Scientist: The target is bacterial arginine deiminase: MFYLEPGATPPPNQMFLADLMFMTPEGAIVGRPASTVRAGEERWVARRLADLGVPILRTVGGRGTFEGADAAWIDEKTVLLGRGLRTNAEGAAQVAATLREIGVEVVATDLPVGTMHLMGQLRFLDRDLAAVWPGRFAYAAIEALCAHGYTVLLFPDEREAVHGQANNFVTLGPRRILMPAGNPRTQAFYESNGIECHTVTVDELLKAAGGIGCLTGILERVPPG

The starting design is an 81-residue minibinder: MEIDLSVEGDELIGLERDFAGIWLFEFMTPSGKFASVFLMPNGKLFPIFVSNPDNPLSDEEIERVVENVKKIYEKLRPFAS

Co-folded model of the target and the binder:
């Protein structure tokens, strides 16, 4: 049984690509949303991918569910894959098998019940620096990050993380981020760790946006210029 | 520094950048349609329009969304590397 507590305004069901696919250097893995409200949105992504000539490596099927925000590239050949309410064990197994067939290492981790996606609990500040949500991120996943050359910071302020979306930031360059405005404790923490912070005023819909790490693979195959 | 990403006509509802420097922009149009646009590091736009097949984005809506990606990117470019 899945309990989803909607906000004051429900998020649009057709808007987040991170829920519908995960991109690799060899092509896309099309997800299968866990929510019945969002079921079937993946067929429109698959149709568009086909129209664009993007290979589809797998469409998650059967009893499997997979949302792309549960997968994150941690280097060029390694994916951290979360299992929880959005990506079930069957979906994760299908995704992991597909990634391994194209030579990608998969590190699986379990997400605490009551969390949404892996990418809600993990953000990258640089190629050797990440930040994670304390109490919402598994220790074995921290060890995997460290084994791949990361220093791991902890999200500094629970209230700002929850109410301000403080860690839903975009990395603009090495140790340089664009973060939601109005999160002074989180901003000061990152600045004290040598991070250049810029801010943007966000509305409720932008705060719901998730990261997808799926495009790294396309760029590795696209020639410069 | 505070950066203003507002644009006319479309509402920016998602913004991401990956390790390779690809941007993802997600919009809601005034008519309630959704568009996702990838911007490649070489400046090429790679639109993925996630909309109901029975109510696709018009050519005018596509052109406006692409222009709004360019406007937002120009605001971000001085800070991106």
């Amino acid at each position: 049984m899945f309990y989803l507590e909607p906000g004051a305004t429900p998020p649009p069901n057709q808007m987040f690509l991170a829920d519908l696919m995960f991109m690799t250097p060899e092509g896309a893995i099309v997800g299968r949303p866990a929510s019945t409200v969002r079921a079937g949105e993946e067929r429109w992504v698959a149709r568009r991918l086909a129209d664009l000539g993007v290979p589809i490596l797998r469409t998650v099927g059967g009893r499997g569910t997979f949302e792309g925000a549960d997968a994150a590239w941690i280097d060029e050949k390694t994916v951290l894959l979360g299992r929880g309410l959005r990506t079930n064990a069957e979906g994760a197994a299908q995704v992991a098998a597909t990634l391994r067939e194209i030579g990608v290492e998969v590190v699986a981790t379990d997400l605490p019940v009551g969390t949404m996606h892996l990418m809600g609990q993990l953000r990258f500040l640089d190629r050797d620096l990440a930040a994670v949500w304390p109490g919402r991120f598994a220790y074995a996943a921290i060890e995997a990050l460290c084994a791949h050359g990361y220093t791991v910071l902890l999200f500094p302020d629970e209230r700002e993380a929850v109410h301000g979306q403080a860690n839903n930031f975009v990395t603009l360059g090495p140790r340089r981020i664009l973060m939601p405005a109005g999160n002074p404790r989180t901003q000061a923490f990152y600045e004290s760790n040598g991070i250049e912070c810029h801010t943007v005023t966000v509305d409720e819909l932008l705060k719901a946006a998730g990261g997808i790490g799926c495009l790294t693979g396309i760029l590795e195959r696209v020639p410069p210029g | 520094m505070e950066i203003d990403l507002s644009v006319e006509g479309d509402e920016l509802i998602g913004l991401e950048r990956d390790f390779a420097g690809i941007w993802l922009f997600e919009f809601m149009t005034p008519s309630g349609k959704f568009a996702s646009v990838f911007l490649m590091p070489n400046g090429k736009l790679f639109p993925i329009f996630v909309s109901n097949p029975d109510n696709p984005l018009s050519d005018e809506e596509i052109e406006r969304v692409v222009e709004n990606v360019k406007k937002i990117y120009e605001k971000l470019r001085p800070f991106a590397s």

How does it sit?

Colleague: All structures and outcomes here come from computation, not experiment. The binder's opening loop pairs backbones with target Thr199, while its Arg17 and Ser81 hydrogen-bond to the backbone of target Leu172. Binder Phe19 rests against target Phe124 and Arg127, and binder Phe38 against target Leu17, Ile212 and Leu215. This is our first baseline.

Scientist: Does Asp18Ser + Phe19Glu + Phe79Met in the binder raise, lower or preserve binding?

Colleague: It sharply lowers predicted binding. Glutamate puts a charge where a ring met target Phe124, plausibly a poor match, but no reliable pose emerges to confirm that.

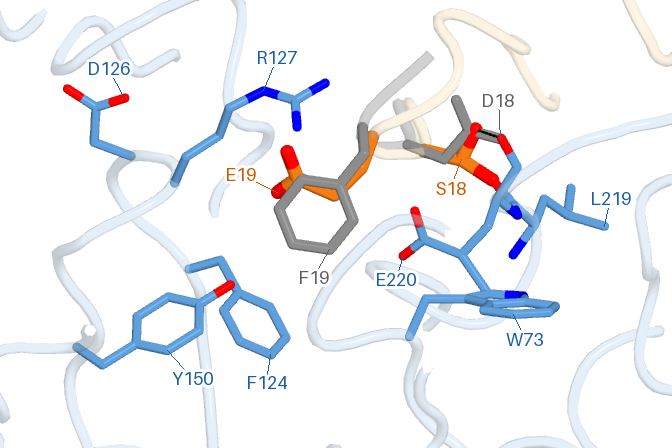
Phe19Glu and Asp18Ser near target Trp73, Phe124 and Arg127, with old side chains gray, new ones orange and target residues blue. These views use one predicted model apiece and draw its polar contacts as dashes; some don't hold up in repeat predictions, and the text doesn't count them.

Scientist: Is Leu15Ala + Arg17Lys + Phe79Tyr worth pursuing?

Colleague: No, it is predicted to bind far worse. Lysine and tyrosine keep their predecessors' contacts, but alanine hardly reaches target Val170, and the pose shifts. Lost hydrophobic bulk may contribute.

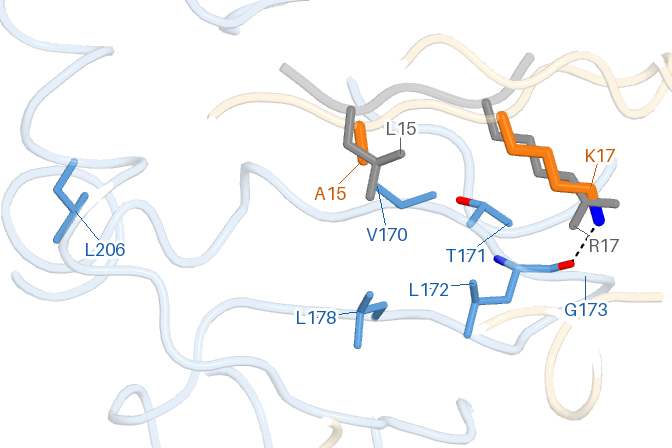
Arg17Lys and Leu15Ala near target Val170 and Leu172.

Scientist: Does Arg17Met + Asp18Tyr + Phe38Tyr give the target a stronger partner?

Colleague: No, a much weaker one in the prediction. Methionine's side chain cannot donate arginine's hydrogen bond to target Leu172. Binder Tyr18 only grazes the target, and binder Tyr38 retains only target Leu17.

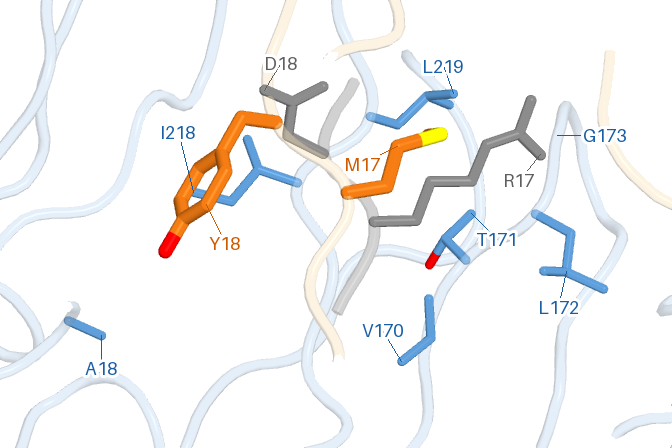
Arg17Met and Asp18Tyr near target Leu172 and Ala18.

Scientist: What does Leu15Phe + Arg17Asn + Phe79Asn do to binding?

Colleague: Predicted binding falls steeply. Binder Phe15 adds target Phe2 and Leu178 to its contacts, but the shorter binder Asn17 bonds to target Thr171 instead of Leu172. Binder Asn79 lets go of target Arg176 and His198.

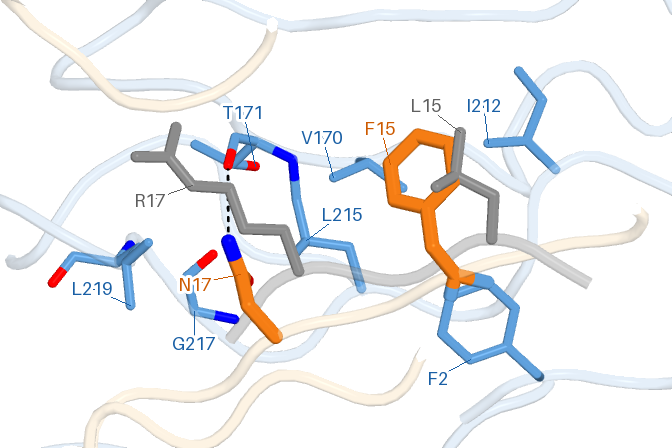
Leu15Phe and Arg17Asn near target Phe2, Val170 and Thr171.

Scientist: Is Glu2Asp + Leu5Phe + Ile13Gln worth following up?

Colleague: No, expected binding is far worse, with no dependable pose. The original residues touched target Thr201, Val200 and Leu205, respectively; which change hurts is unresolved.

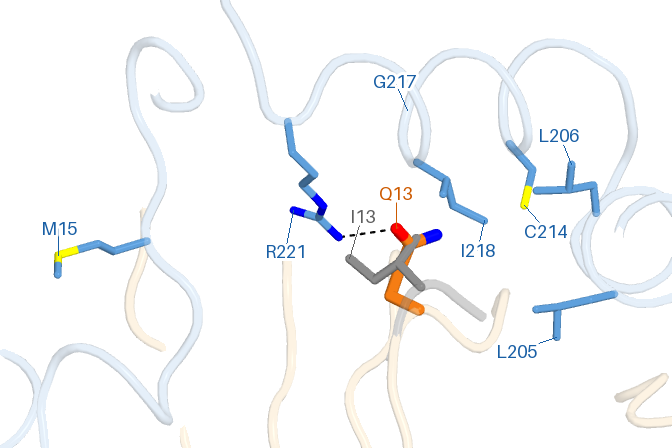
Ile13Gln near target Leu205 and Leu206.

Scientist: Would Ile3Gln + Phe34Thr + Phe79His make a stronger partner?

Colleague: No, it is modelled as far weaker and cannot be placed reliably. Polar side chains replace hydrophobic ones that lay against target Leu178, His198 and Gln14, which may undermine that packing.

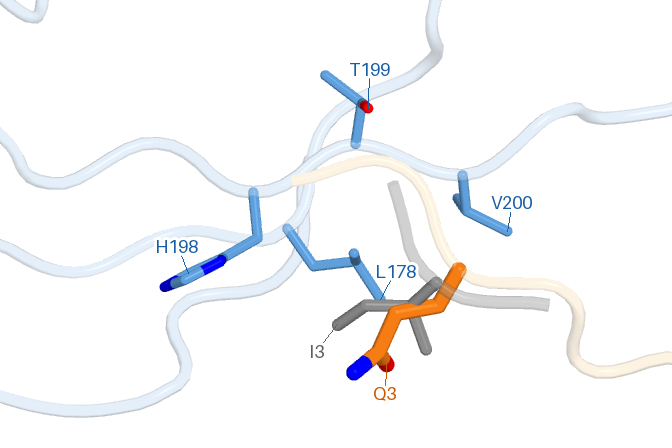
Ile3Gln, laid onto the earlier design's pose, near target Leu178 and His198.

Scientist: Does Leu5Val + Glu11Val + Met40Ala raise, lower or preserve binding?

Colleague: It roughly preserves predicted binding, so the baseline stays. Binder Val5 still meets target Val200, and the other replaced residues had little or no contact. In the shifted pose, binder Leu15 leaves target Val170 while binder Phe34 gains target Pro10.

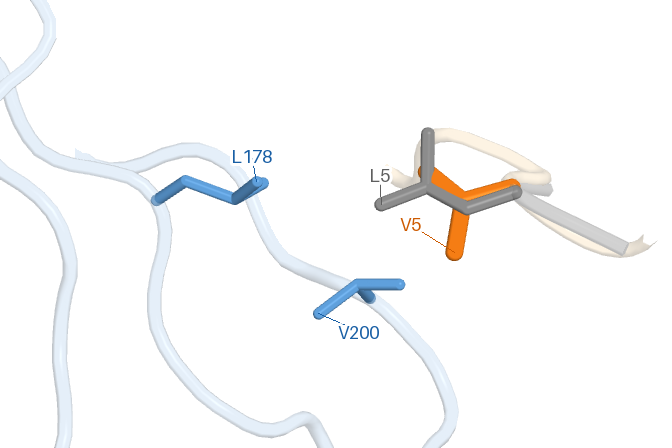
Leu5Val near target Leu178 and Val200.

Scientist: Is Glu16Val + Asp18Glu + Leu76Tyr worth pursuing?

Colleague: No, computed binding is far worse. The original residues only brushed the target and the variant has no trustworthy pose, so contacts don't explain this trial.

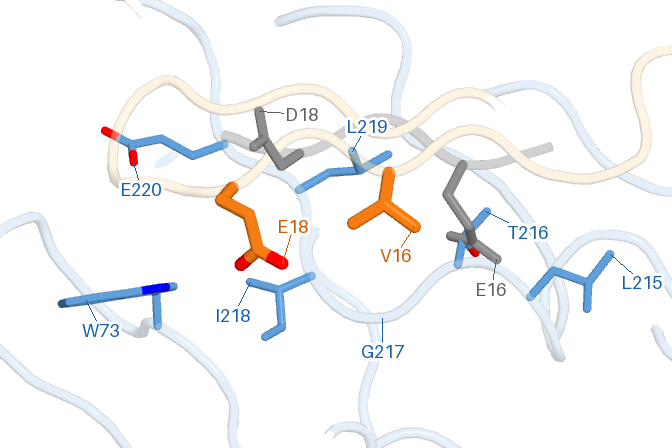
Glu16Val and Asp18Glu near target Trp73, Leu215 and Leu219.

Scientist: Does Glu2His + Phe38Tyr + Phe49Ala make a stronger partner?

Colleague: Yes, a stronger one by prediction, and all three mutations enter the baseline. Binder His2 keeps the hydrogen bond to target Thr201 and adds packing there and on Val200. Binder Tyr38 keeps target Leu17 but trades Ile212 and Leu215 for Met21 and Met23, whose flexible side chains suit an aromatic ring. Binder Ala49 gives up only a faint contact.

As the pose shifts, binder Asp18, Phe19 and Ala20 gain target Trp73, Ile74 and Pro25, respectively. No mutation earns sole credit; Phe38Tyr also appeared in a losing trial.

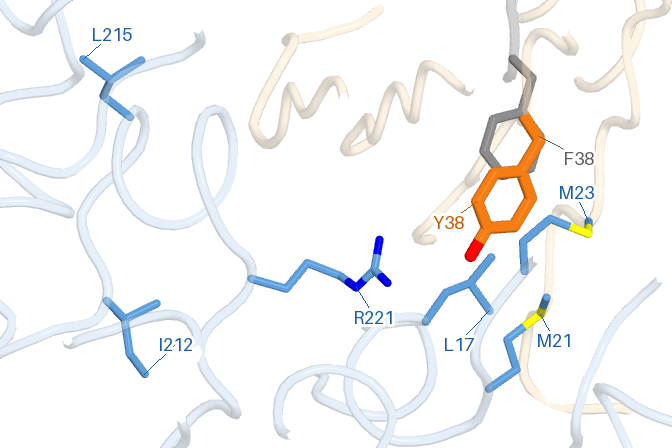
Phe38Tyr near target Leu17, Met21 and Met23.

Scientist: How does Ile13Met + Arg17Met + Ile22Arg affect binding against that baseline?

Colleague: It greatly lowers predicted binding. Binder Met13 reaches target Lys207, but binder Met17 loses the hydrogen bond to target Leu172. Binder Arg22 gives up isoleucine's packing along target Met23, Thr24 and Pro25, a patch that may disfavor charge.

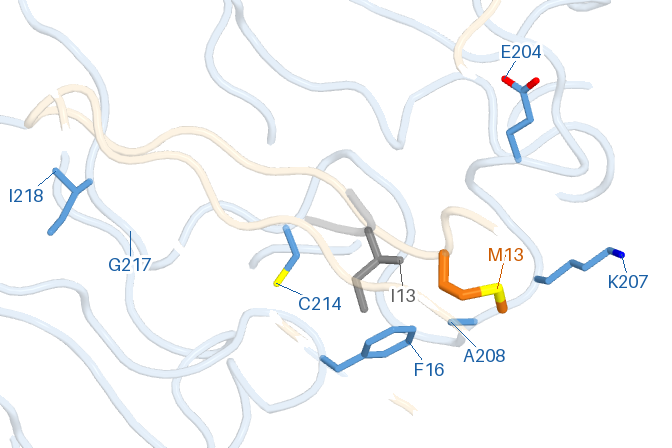
Ile13Met near target Phe16 and Lys207.

Scientist: Is Met1Ser + Asp18Thr + Glu26Gln worth keeping?

Colleague: No, it is expected to bind worse. Serine adds a hydrogen bond to target His198, but threonine loses target Trp73, and glutamine loses the bond to target Leu17's backbone. The losses apparently outweigh the gain.

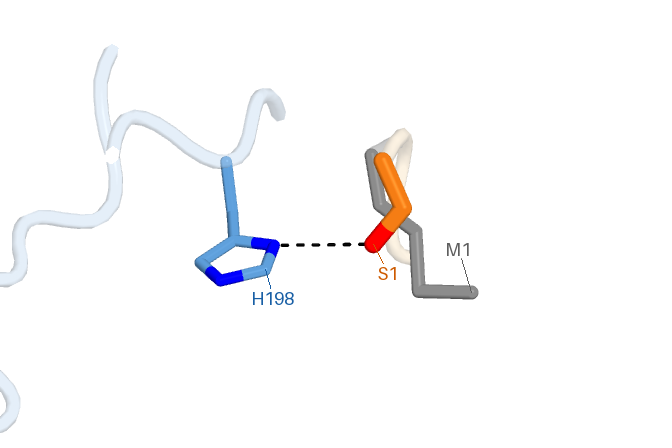
Met1Ser beside target His198.

Scientist: Would Glu11Ser + Gly14Glu + Tyr38Ser give a stronger partner?

Colleague: No, a far weaker one as modelled. Binder Ser11 removes a like charge near target Asp203, and binder Glu14 makes only glancing contact. Binder Ser38 loses target Leu17, Met21 and Met23, suggesting that patch needs a larger side chain.

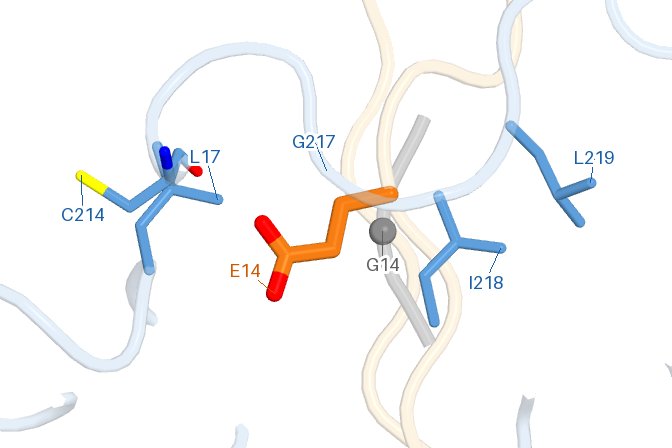
Gly14Glu near target Cys214, Gly217 and Ile218.

Scientist: Does Met1Leu + Glu16Met + Pro47Lys raise, lower or preserve binding?

Colleague: It lowers computed binding heavily, and the binder sits differently. Binder Met16 gains target Leu215, but binder Leu1 loses the bond to target His198. Lysine replaces proline's contacts with target Arg48 and Leu52 with a positive charge near that arginine, probably causing repulsion.

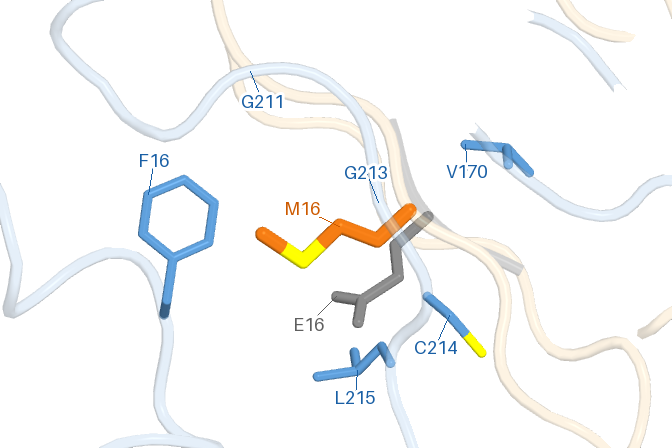
Glu16Met near target Val170 and Leu215, with the old binder laid onto the new pose.

Scientist: Is Phe19Glu + Ala20Trp + Glu26Tyr worth pursuing?

Colleague: No, predicted binding is much worse. Binder Phe19 spanned target Trp73, Ile74, Asp75, Phe124 and Arg127; glutamate holds only Trp73. Binder Trp20 lies along target Met23 to Pro25, perhaps displacing binder Ile22, while binder Tyr26 loses the bond to target Leu17.

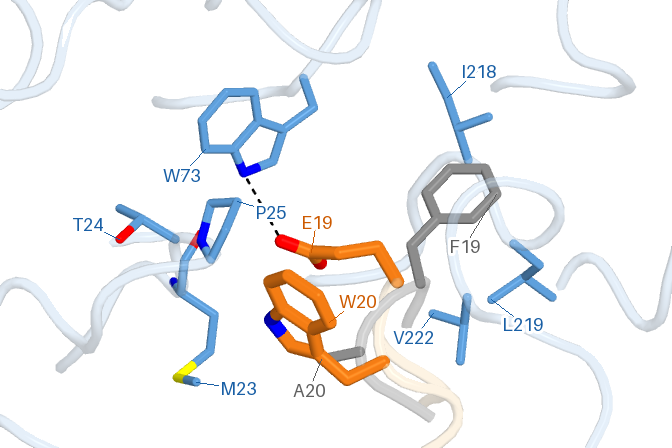
Phe19Glu and Ala20Trp near target Met23, Pro25 and Trp73, with the old binder laid onto the new pose.

Scientist: Does Phe19Ile + Glu26Asp + Ser81Ala make a stronger partner?

Colleague: No, the prediction is a much weaker one. Isoleucine is hydrophobic but only skims target Trp73, perhaps lacking reach. Aspartate and alanine drop the hydrogen bonds to target Leu17 and Arg176, respectively.

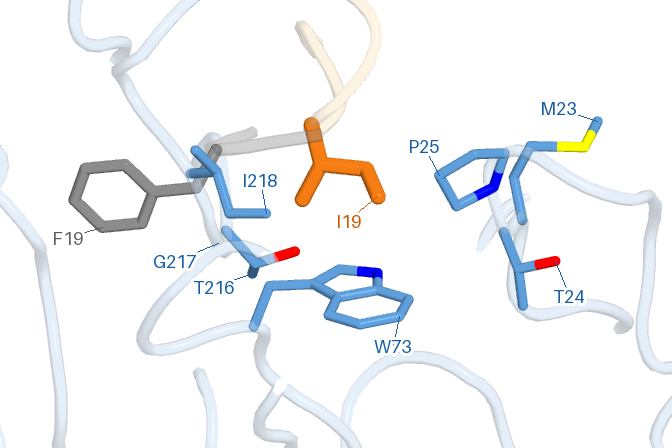
Phe19Ile near target Trp73 and Ile218.

Scientist: What happens to binding with Glu11Asp + Tyr38Pro + Phe46Val?

Colleague: It is predicted to drop sharply. Proline abandons target Leu17, Met21 and Met23 for Phe16 and may distort its own strand. Valine loses target Leu52 and Val54, and aspartate makes no lasting contact.

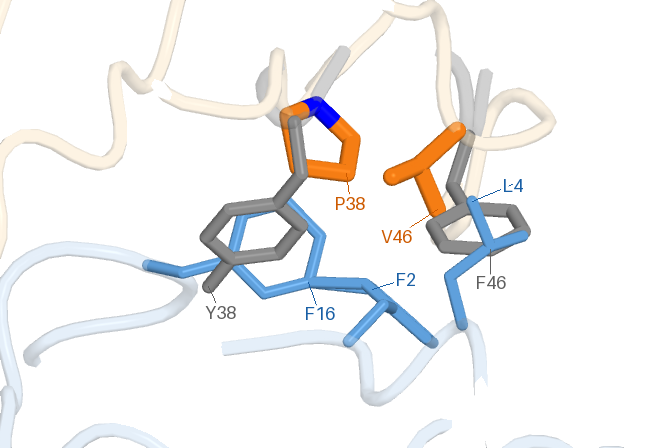
Tyr38Pro and Phe46Val near target Phe2 and Phe16, with the old binder laid onto the new pose.

Scientist: Is Ile3Leu + Glu16Gln + Phe19Met worth pursuing?

Colleague: Yes, it is predicted to bind better and becomes the baseline. Binder Leu3 keeps target Leu178 and the backbone pairing with Thr199. Binder Met19, long and flexible, retains target Trp73, Ile74, Phe124 and Arg127. Binder Gln16 removes a charge near nonpolar target Met119 and Val170, which might help, but the contacts show no clear cause for the gain.

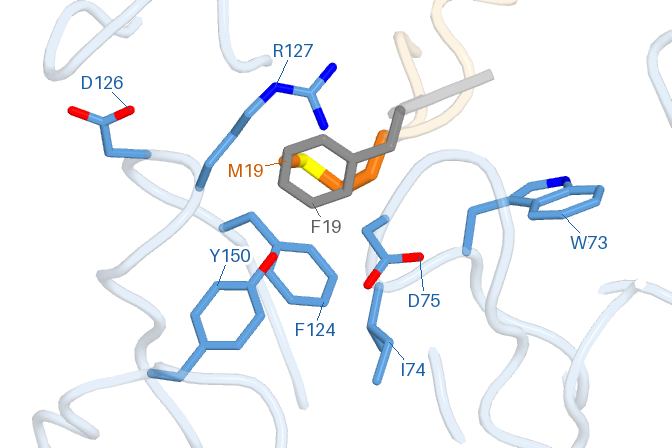
Phe19Met near target Trp73, Ile74, Phe124 and Arg127.

Scientist: Which design is best overall?

Colleague: The one carrying Glu2His + Ile3Leu + Glu16Gln + Phe19Met + Phe38Tyr + Phe49Ala: MHLDLSVEGDELIGLQRDMAGIWLFEFMTPSGKFASVYLMPNGKLFPIAVSNPDNPLSDEEIERVVENVKKIYEKLRPFAS

Its predicted binding is far better than the starting design's, and its interface is modelled with confidence.

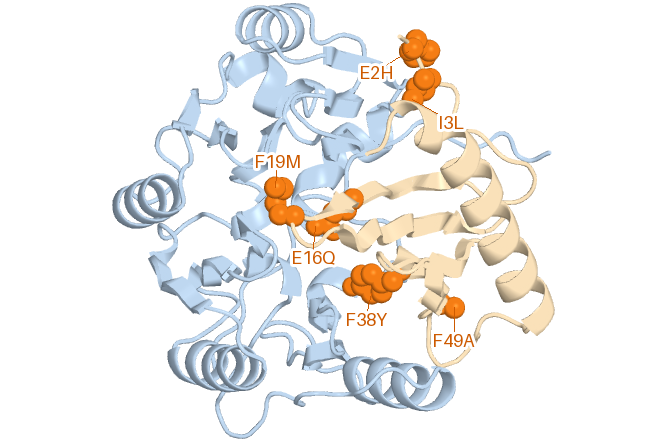
The final complex, target pale blue and binder pale orange, with side chains that differ from the start as orange spheres.

Scientist: What does this target want from a binder?

Colleague: Since the mutations came in groups, these preferences are inferences. The predictions favor an aromatic ring at binder position 38, against target Leu17, Met21 and Met23, and methionine or phenylalanine at 19, reaching target Trp73 and Phe124. They also favor hydrophobic side chains at binder positions 3, 22 and 46, facing target Leu178, Met23 and Leu52, respectively.

Around that packing, they favor polar anchors: the opening loop paired with target Thr199, binder His2 bonded to target Thr201, and binder Arg17 and Ser81 bonded to target Leu172. Binder Phe79, against target His198, also seems best retained, as every variant replacing it fared far worse.

They disfavor glutamate or isoleucine at binder position 19, serine or proline at 38, replacing binder Arg17, and positive charge beside target Arg48. A new contact often fails to make up for the established ones lost with it.